# Reading a binder interface on a Rieske 2Fe-2S protein, one replacement at a time

The target is a Rieske 2Fe-2S family protein from Pseudomonadota, possibly one domain of a longer chain. Proteins of this family hold an iron-sulfur cluster used in electron transfer.

Target sequence: MAFEDVCKQSLLGEGELVPLTVGKKEIVILWPDGGEPKAYDARCPHEGVSLGRGDFNGRILYCIAHGWVFDGRSGRCLQPTGWCMQEYPMRIENGMVQVDVSGA

Starting binder, an 82-residue minibinder: GPLRRIRRRLFRLSRRLRRFRRRRRRRGESSPAVDAEIDELEDILDALIYRVSPSENGVDVNEVAAALERVRRAFEELRARQ

The predicted pose of the binder on its target:
Amino acid sequence: MAFEDVCKQSLLGEGELVPLTVGKKEIVILWPDGGEPKAYDARCPHEGVSLGRGDFNGRILYCIAHGWVFDGRSGRCLQPTGWCMQEYPMRIENGMVQVDVSGA
Amino acid sequence: GPLRRIRRRLFRLSRRLRRFRRRRRRRGESSPAVDAEIDELEDILDALIYRVSPSENGVDVNEVAAALERVRRAFEELRARQ
Repeated sequence: MAFEDVCKQSLLGEGELVPLTVGKKEIVILWPDGGEPKAYDARCPHEGVSLGRGDFNGRILYCIAHGWVFDGRSGRCLQPTGWCMQEYPMRIENGMVQVDVSGA
Repeated sequence: GPLRRIRRRLFRLSRRLRRFRRRRRRRGESSPAVDAEIDELEDILDALIYRVSPSENGVDVNEVAAALERVRRAFEELRARQ
């Protein structure tokens, strides 16, 4: 388990997607309306196109490659079903967002 | 293409509704009735976004465009009453 600082908490906004890099991994922090921010691998489960380039409206994340649609609260793919974005542990300490991309 | 343009318009309108709700909250102008109207419009827009996914077949672009326009008009009328 290896939390790393990724950004100041103030960079995050409700209803927004923030693309970031942690070491060599690209991630997105997704803050759905009425929910809590979560960190995900930026690679779309389909073919790895960056979700950071997608459209997010606070509820739905649309991947630009093949149009997969994800639920912003759960990270589940709604269209097609049966897939999920890969979530990483996230915490906020002393005004810093920290993410653990070690895969443990 | 026409599906991509409609998708961009759907997301743009969805963001406008979200900004409108947030502005009202910051100004202390929130009400359950207006929030419910915004929720209805957002639900319709989300359903249209699902329909324009490239993984769906048989999307009628004109039908989606007409639905988008109805939502846009309903939003403008809501704004005018506020």

All structures and outcomes below are computed, not measured, so real binding could turn out differently.

The site on the target mixes charge with greasy surface. Acidic E14, D33 and D55 lie in loops, as do basic R59 and polar N57. Strand residues I60, Y62 and V69 offer hydrophobic and aromatic surface, and L78 and Q79 sit on another loop.

The binder meets this site with two helices. On helix 1, R7 lies against the target's Y62, F11 nestles among D55, F56, N57 and Y62, S14 hydrogen-bonds to N57 and R59, and R18 reaches the E14–G15 backbone. On helix 2, E42 and D46 form salt bridges with the target's R59, Y50 covers I60, V69 and L78, and S53 hydrogen-bonds to the backbone of G67. P54, near the end of that helix, touches Y62, H66 and G67.

## 1. F11Y, R18Y, I49V and P54V

This variant changes two residues on each helix. F11 fills the pocket around the target's F56 and Y62, and R18 hydrogen-bonds to the backbone of E14 and G15 while lying beside D33. I49 only grazes N57, I60 and Y62; P54 rests on Y62, H66 and G67.

Predicted binding is far weaker, and the starting design remains the incumbent. The model finds no dependable placement, so new contacts cannot be read. One possible factor is that tyrosine at 18 lacks arginine's positive charge beside the target's acidic D33.

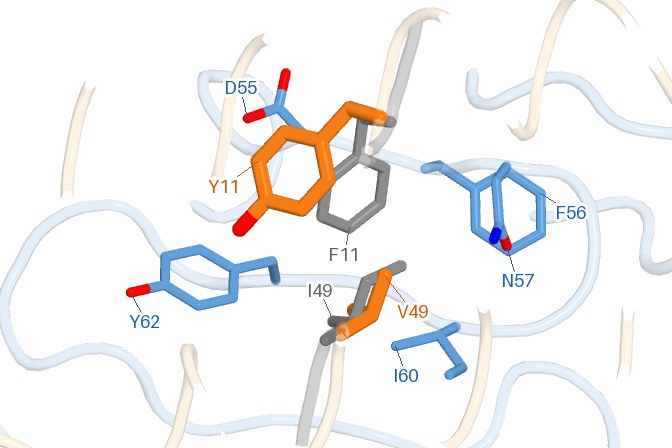
F11Y and I49V near the target's D55, F56, N57, I60 and Y62, with the variant laid onto the earlier pose; old side chains are gray, new ones orange and target residues blue. Only one of the repeated predictions is pictured each time, with dashes for its possible hydrogen bonds; the description keeps to bonds found in a majority of the models.

## 2. E42R

A single replacement reverses the charge at position 42 on helix 2. The old E42 lies along the target's R59 and forms a salt bridge with it.

The predicted effect is positive: binding is stronger, and this variant becomes the incumbent. R42 now pairs with the target's D33 and hydrogen-bonds to the backbone of N57, though it still sits near the similarly charged R59. The binder's D39 and D43 gain salt bridges with R59, while S14 loses its hydrogen bond there. The likely benefit is that R42 answers D33 while neighbouring acids take care of R59.

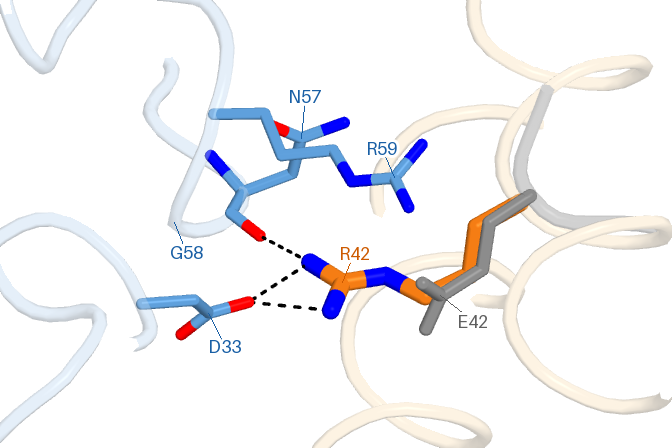
E42R beside the target's D33, N57, G58 and R59.

## 3. R18H, D43E, I49Y and P54Q

In the incumbent, R18 hydrogen-bonds to the backbone of the target's E14, lies against G15 and D33, and forms a salt bridge with D33. D43 pairs with R59, I49 makes slight contact with N57, and P54 touches H66 and G67.

Predicted binding drops sharply, so the incumbent stays. No trustworthy pose emerges, and the four replacements cannot be separated. Histidine, usually uncharged near neutral pH, may be a poorer partner for D33 than arginine.

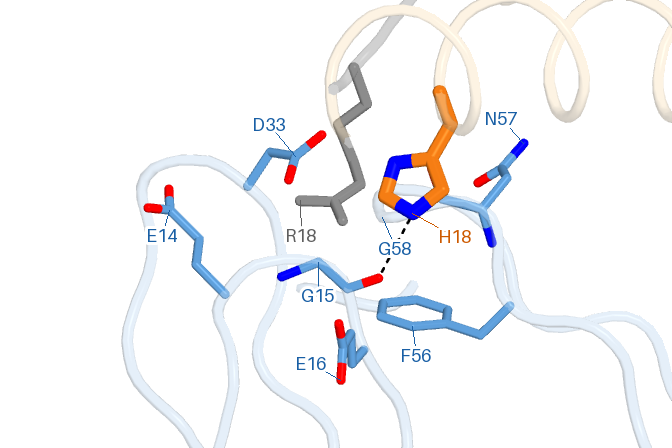
R18H near the target's E14, G15, D33, F56 and N57.

## 4. R27T and P54A

R27, on helix 1, has no lasting contact with the target. P54, on helix 2, rests on the target's H66 and G67, and alanine there offers a smaller side chain.

Predicted binding is stronger, and both replacements are carried forward in the new incumbent. T27 remains clear of the target, A54 makes only light contact with Q79, and Y50 loses its backbone hydrogen bond to Q79. The contacts therefore do not explain the gain, nor show which replacement matters.

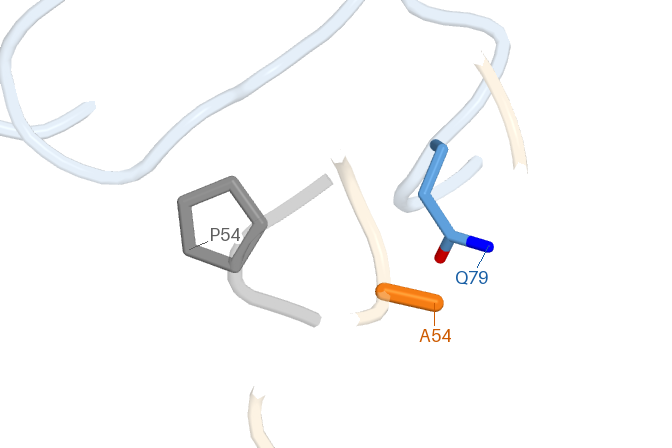
P54A near the target's Q79, with the old binder laid onto the new pose.

## 5. P2Q

This variant changes only P2, near the start of helix 1. The proline has no lasting contact with the target, and glutamine brings a polar side chain in its place.

Predicted binding is essentially unchanged, so the incumbent is kept. Q2 also stays away from the target, which fits the flat result.

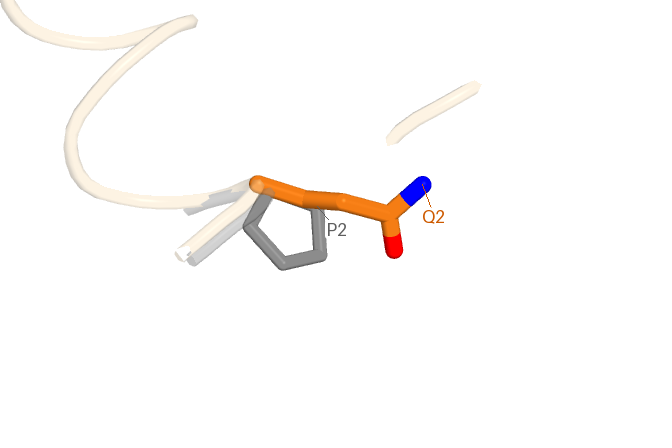
P2Q at the start of helix 1, with no target residue close enough to be drawn.

## 6. R7Y, R42E, D46W and Y50I

Four interface residues change. R7 forms a salt bridge with the target's D55 and lies on Y62; R42 pairs with D33, hydrogen-bonds to the backbone of N57 and lies along R59. D46 binds N57 and R59 and touches I60, while Y50 covers L78 and Q79.

The predicted effect is strongly negative, and the incumbent holds. The modelled complex is too uncertain to reveal replacement contacts. A plausible problem is charge: E42 would bring a negative side chain toward D33, and W46 gives up the acid that pairs with R59.

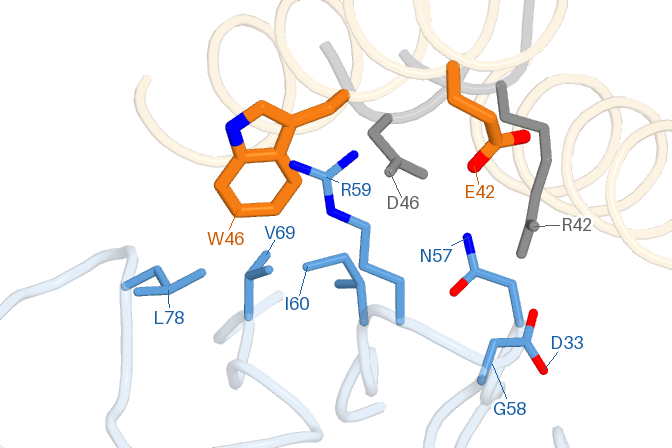
D46W and R42E near the target's D33, N57, R59, I60 and L78.

## 7. P2Q, R21Q, Y50V and A74V

P2 returns as glutamine, now in company. P2, R21 and A74 have no lasting target contact; Y50 lies against the target's L78 and Q79, and valine is smaller and lacks the aromatic ring.

Predicted binding is stronger, and all four replacements enter the new incumbent. V50 touches V69 and Q79 only lightly, while the unchanged S53 now rests against Q79. The other three positions still have no lasting contact. These modest shifts do not clearly account for the gain, and no single replacement can claim it.

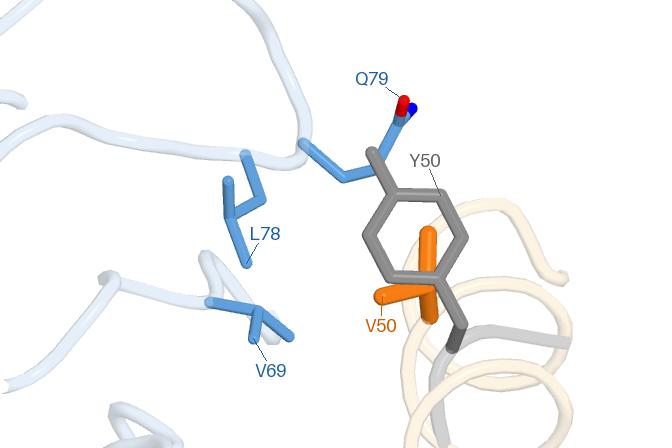
Y50V near the target's V69, L78 and Q79.

## 8. S14M, R18K, R42T and D46N

S14 hydrogen-bonds to the target's N57. R18 holds the E14 backbone and D33, R42 pairs with D33 and hydrogen-bonds to the N57 backbone, and D46 engages N57, R59 and I60.

Predicted binding is far weaker; the incumbent is unchanged. The model cannot place this variant reliably. Lysine keeps the positive charge at 18, but T42 and N46 each surrender a charge that served a salt bridge, which may contribute.

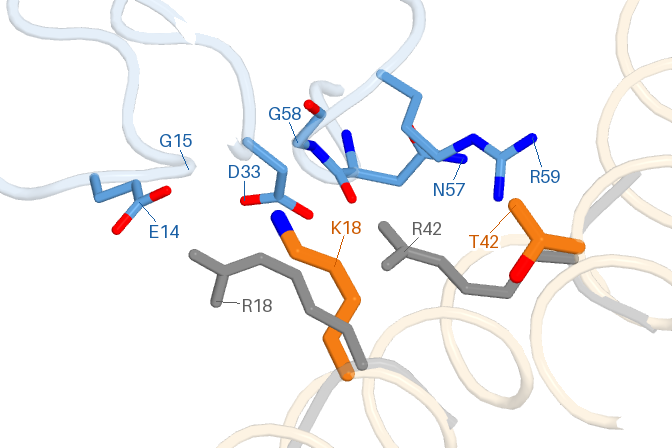
R18K and R42T near the target's E14, D33, N57 and R59, with the variant laid onto the earlier pose.

## 9. S14D and D43F

S14 hydrogen-bonds to the target's N57, while D43 forms a salt bridge with R59. One replacement adds an acid on helix 1; the other removes one from helix 2.

The outcome is a large predicted loss, leaving the incumbent in place. D14 does form a salt bridge with R59 and still lies against N57, but F43 finds no lasting contact. R18 no longer rests on D33, and R22 loses its salt bridge with the target's E14. The new charge pair evidently does not compensate in the model for the combined changes.

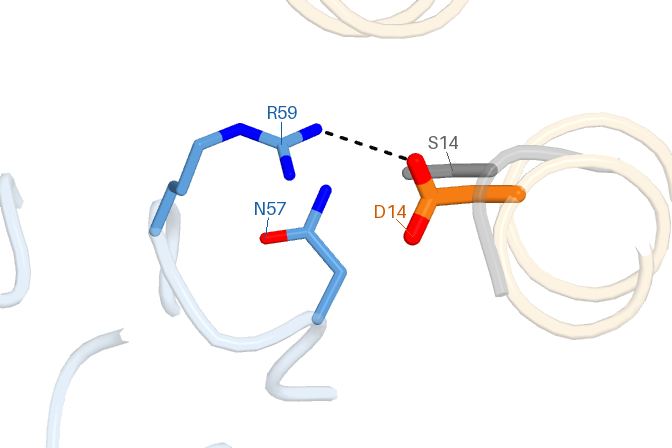
S14D beside the target's N57 and R59.

## 10. R18Q, R22A, R42W and I49Q

R18 and R22 serve the target's acids on helix 1: R18 pairs with D33 and holds the E14 backbone, and R22 pairs with E14. On helix 2, R42 pairs with D33 and lies along R59, while I49 rests on I60.

Predicted binding falls steeply, and the incumbent survives. With no dependable pose, the new contacts remain unknown. Losing three positive charges opposite acidic E14 and D33 is a reasonable suspect.

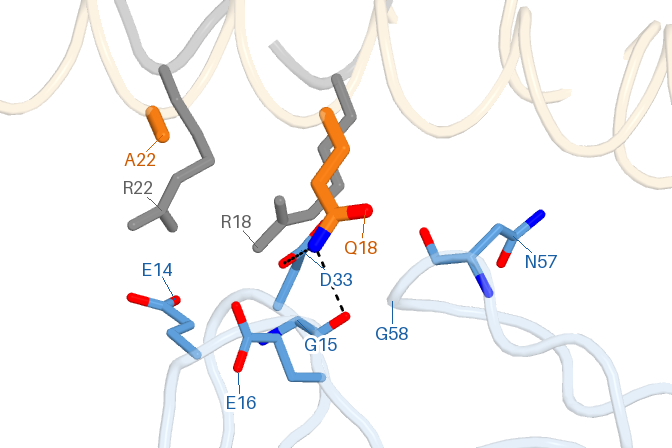
R18Q and R22A near the target's E14, G15, D33 and N57.

## 11. R18H and R42H

Both arginines that form salt bridges with the target's D33 become histidine. R18 also hydrogen-bonds to the E14 backbone, and R42 to the N57 backbone.

Predicted binding is much weaker, so neither replacement is kept. H18 retains a hydrogen bond to D33, and H42 still lies along R59, but both salt bridges disappear. Elsewhere, F11 leaves F56, R22 loses E14, and S53 loses the G67 backbone. The likely reason is weaker charge pairing with D33.

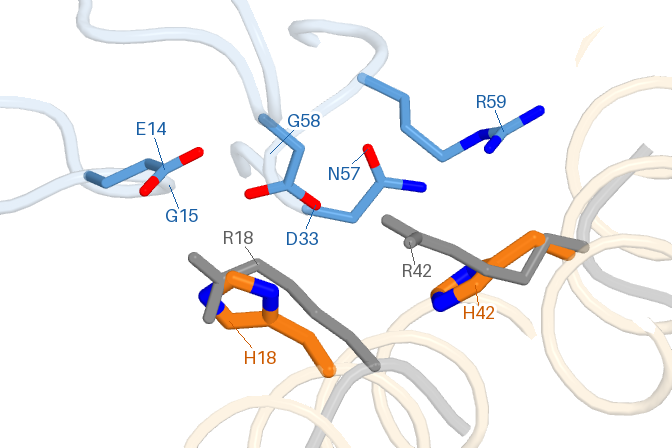
R18H and R42H near the target's E14, D33, N57 and R59.

## 12. R7V, R42E, D46Q and A54Y

R7 lies on the target's Y62, and A54 on Q79. R42 pairs with D33 and D46 with R59; D46 also hydrogen-bonds to N57 and touches I60.

The predicted effect is strongly negative, and the incumbent remains. V7 still meets Y62, Y54 meets Q79, E42 lies along R59 without a salt bridge, and Q46 keeps only I60. F11 gains I60, but R18 leaves the E14 backbone and G15 and drifts near the like-charged R59; R22 switches from E14 to D33. Lost charge pairing at 42 and 46 probably hurts, since the surviving nonpolar contacts do not prevent the decline.

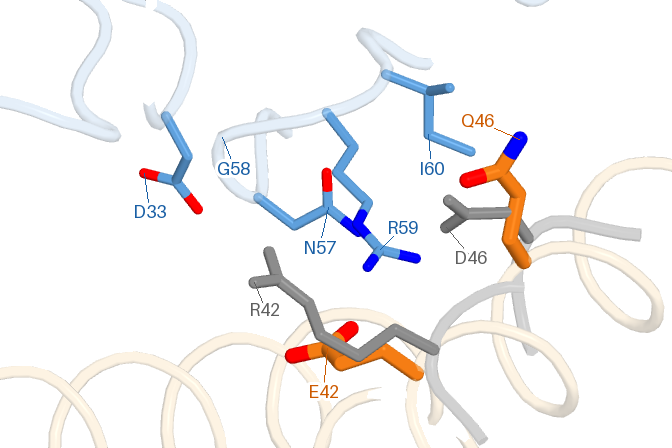
R42E and D46Q near the target's D33, N57, R59 and I60.

## 13. R7F, F11A, R42K and S53Q

R7 lies on the target's Y62, and F11 sits among D55, F56, N57 and Y62. R42 pairs with D33, while S53 hydrogen-bonds to the G67 backbone and touches Q79.

Predicted binding is far weaker, and the incumbent stands. The pose is unreliable, so the four effects cannot be untangled. Alanine at 11 is much smaller than phenylalanine and may leave the aromatic contact unfilled.

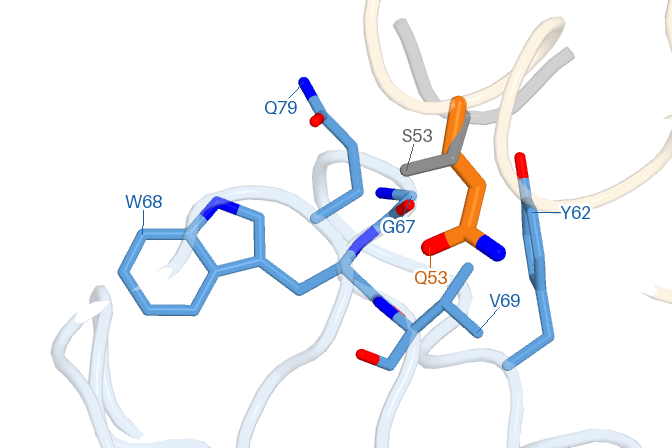
S53Q near the target's Y62, G67, V69 and Q79, with the variant laid onto the earlier pose.

## 14. L3K and V52L

Neither L3, on helix 1, nor V52, on helix 2, has a lasting contact with the target. The first replacement adds positive charge; the second enlarges a hydrophobic side chain.

Predicted binding is stronger, and the pair joins the new incumbent. K3 just reaches Y62, L52 stays clear, and the unchanged I49 now rests on Y62. Against that, R18 leaves G15 and R42 loses the N57 backbone. I49's added hydrophobic contact may help, but the credit cannot be divided.

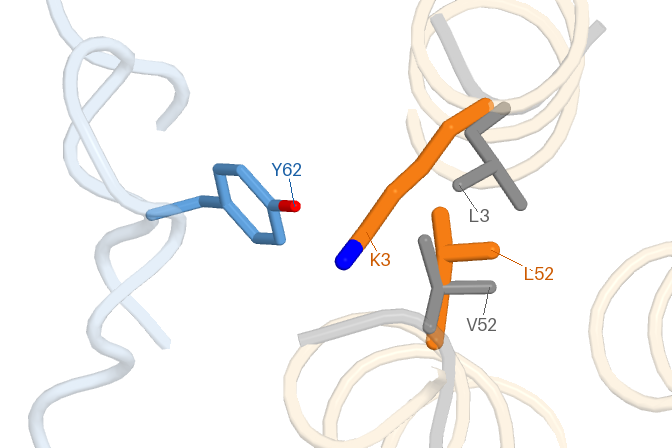
L3K and V52L near the target's Y62.

## 15. F20L

F20, on helix 1, has no lasting target contact. Leucine keeps the position hydrophobic but removes the aromatic ring.

Predicted binding is weaker, though not drastically, and the incumbent keeps F20. L20 also stays away from the target, while R18 regains G15 and R42 regains the N57 backbone. The interface contacts do not explain the loss; a change in the binder's own packing is possible but not shown.

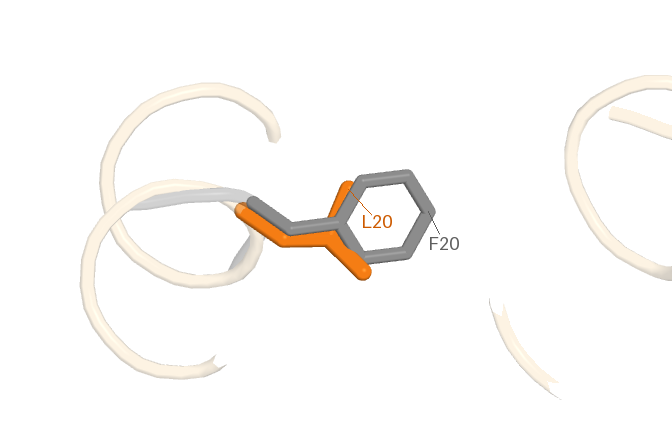
F20L on helix 1, with no target residue close enough to be drawn.

## 16. S14E, R18L, R22E and D43E

S14 hydrogen-bonds to the target's N57 and lies against it. R18 pairs with D33 and holds the E14 backbone, R22 pairs with E14, and D43 pairs with R59.

Predicted binding is far weaker, and the incumbent is retained. The binder's new E14 keeps N57 and adds a salt bridge with R59, and R42 regains the N57 backbone. But L18 and E22 have no lasting contact, and E43 only brushes R59. Losing two positive side chains opposite the target's acids is the likeliest liability.

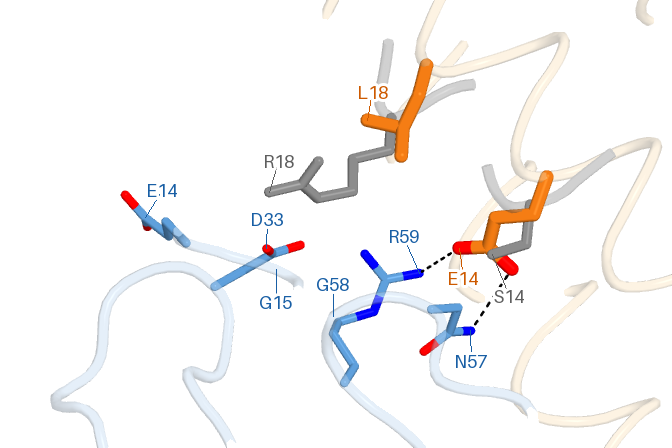
R18L and S14E near the target's E14, D33, N57 and R59.

## The design that emerges

The best design overall is the variant from trial 14, carrying every replacement kept along the way. Its predicted binding is far stronger than the starting design's, and its modelled interface is confident.

Final binder sequence: GQKRRIRRRLFRLSRRLRRFQRRRRRTGESSPAVDAEIDELRDILDALIVRLSASENGVDVNEVAAALERVRRVFEELRARQ

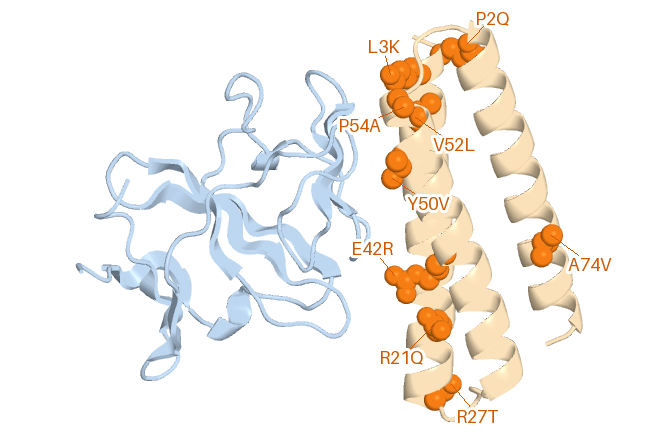
The whole final complex, with the target pale blue, the binder pale orange and the side chains that differ from the start shown as orange spheres.

## What this target wants from a binder

The predictions favor matching charge to charge. Opposite the target's acidic E14 and D33, they favor arginine at binder positions 18, 22 and 42. The case is clearest at 42, where E42R helps alone. At 18, even charge-preserving lysine appears in a much weaker variant, but always alongside other changes, so arginine's particular advantage is likely rather than proven.

The target's R59 wants acids: D39, D43 and D46 all pair with it in the final model. Keeping aspartate at 43 and 46 is the safer reading, although neither was tested alone. An extra acid at 14 can reach R59, yet both variants that try it lose heavily in combination; small, polar S14, bonded to N57, remains favored.

Around Y62, the predictions favor keeping F11's aromatic bulk, with R7 beside it and hydrophobic I49 facing Y62 and V69. S53 suits the G67 backbone, and small side chains at 50 and 54 are compatible with the best design. Replacements at these positions were always grouped, so their separate effects remain open.

The patterns to avoid are acids facing D33, loss of the acids facing R59, and wholesale changes to the charged core. Residues away from the interface deserve care too: F20L weakens predicted binding without losing a listed contact, a reminder that contacts alone do not tell the whole story.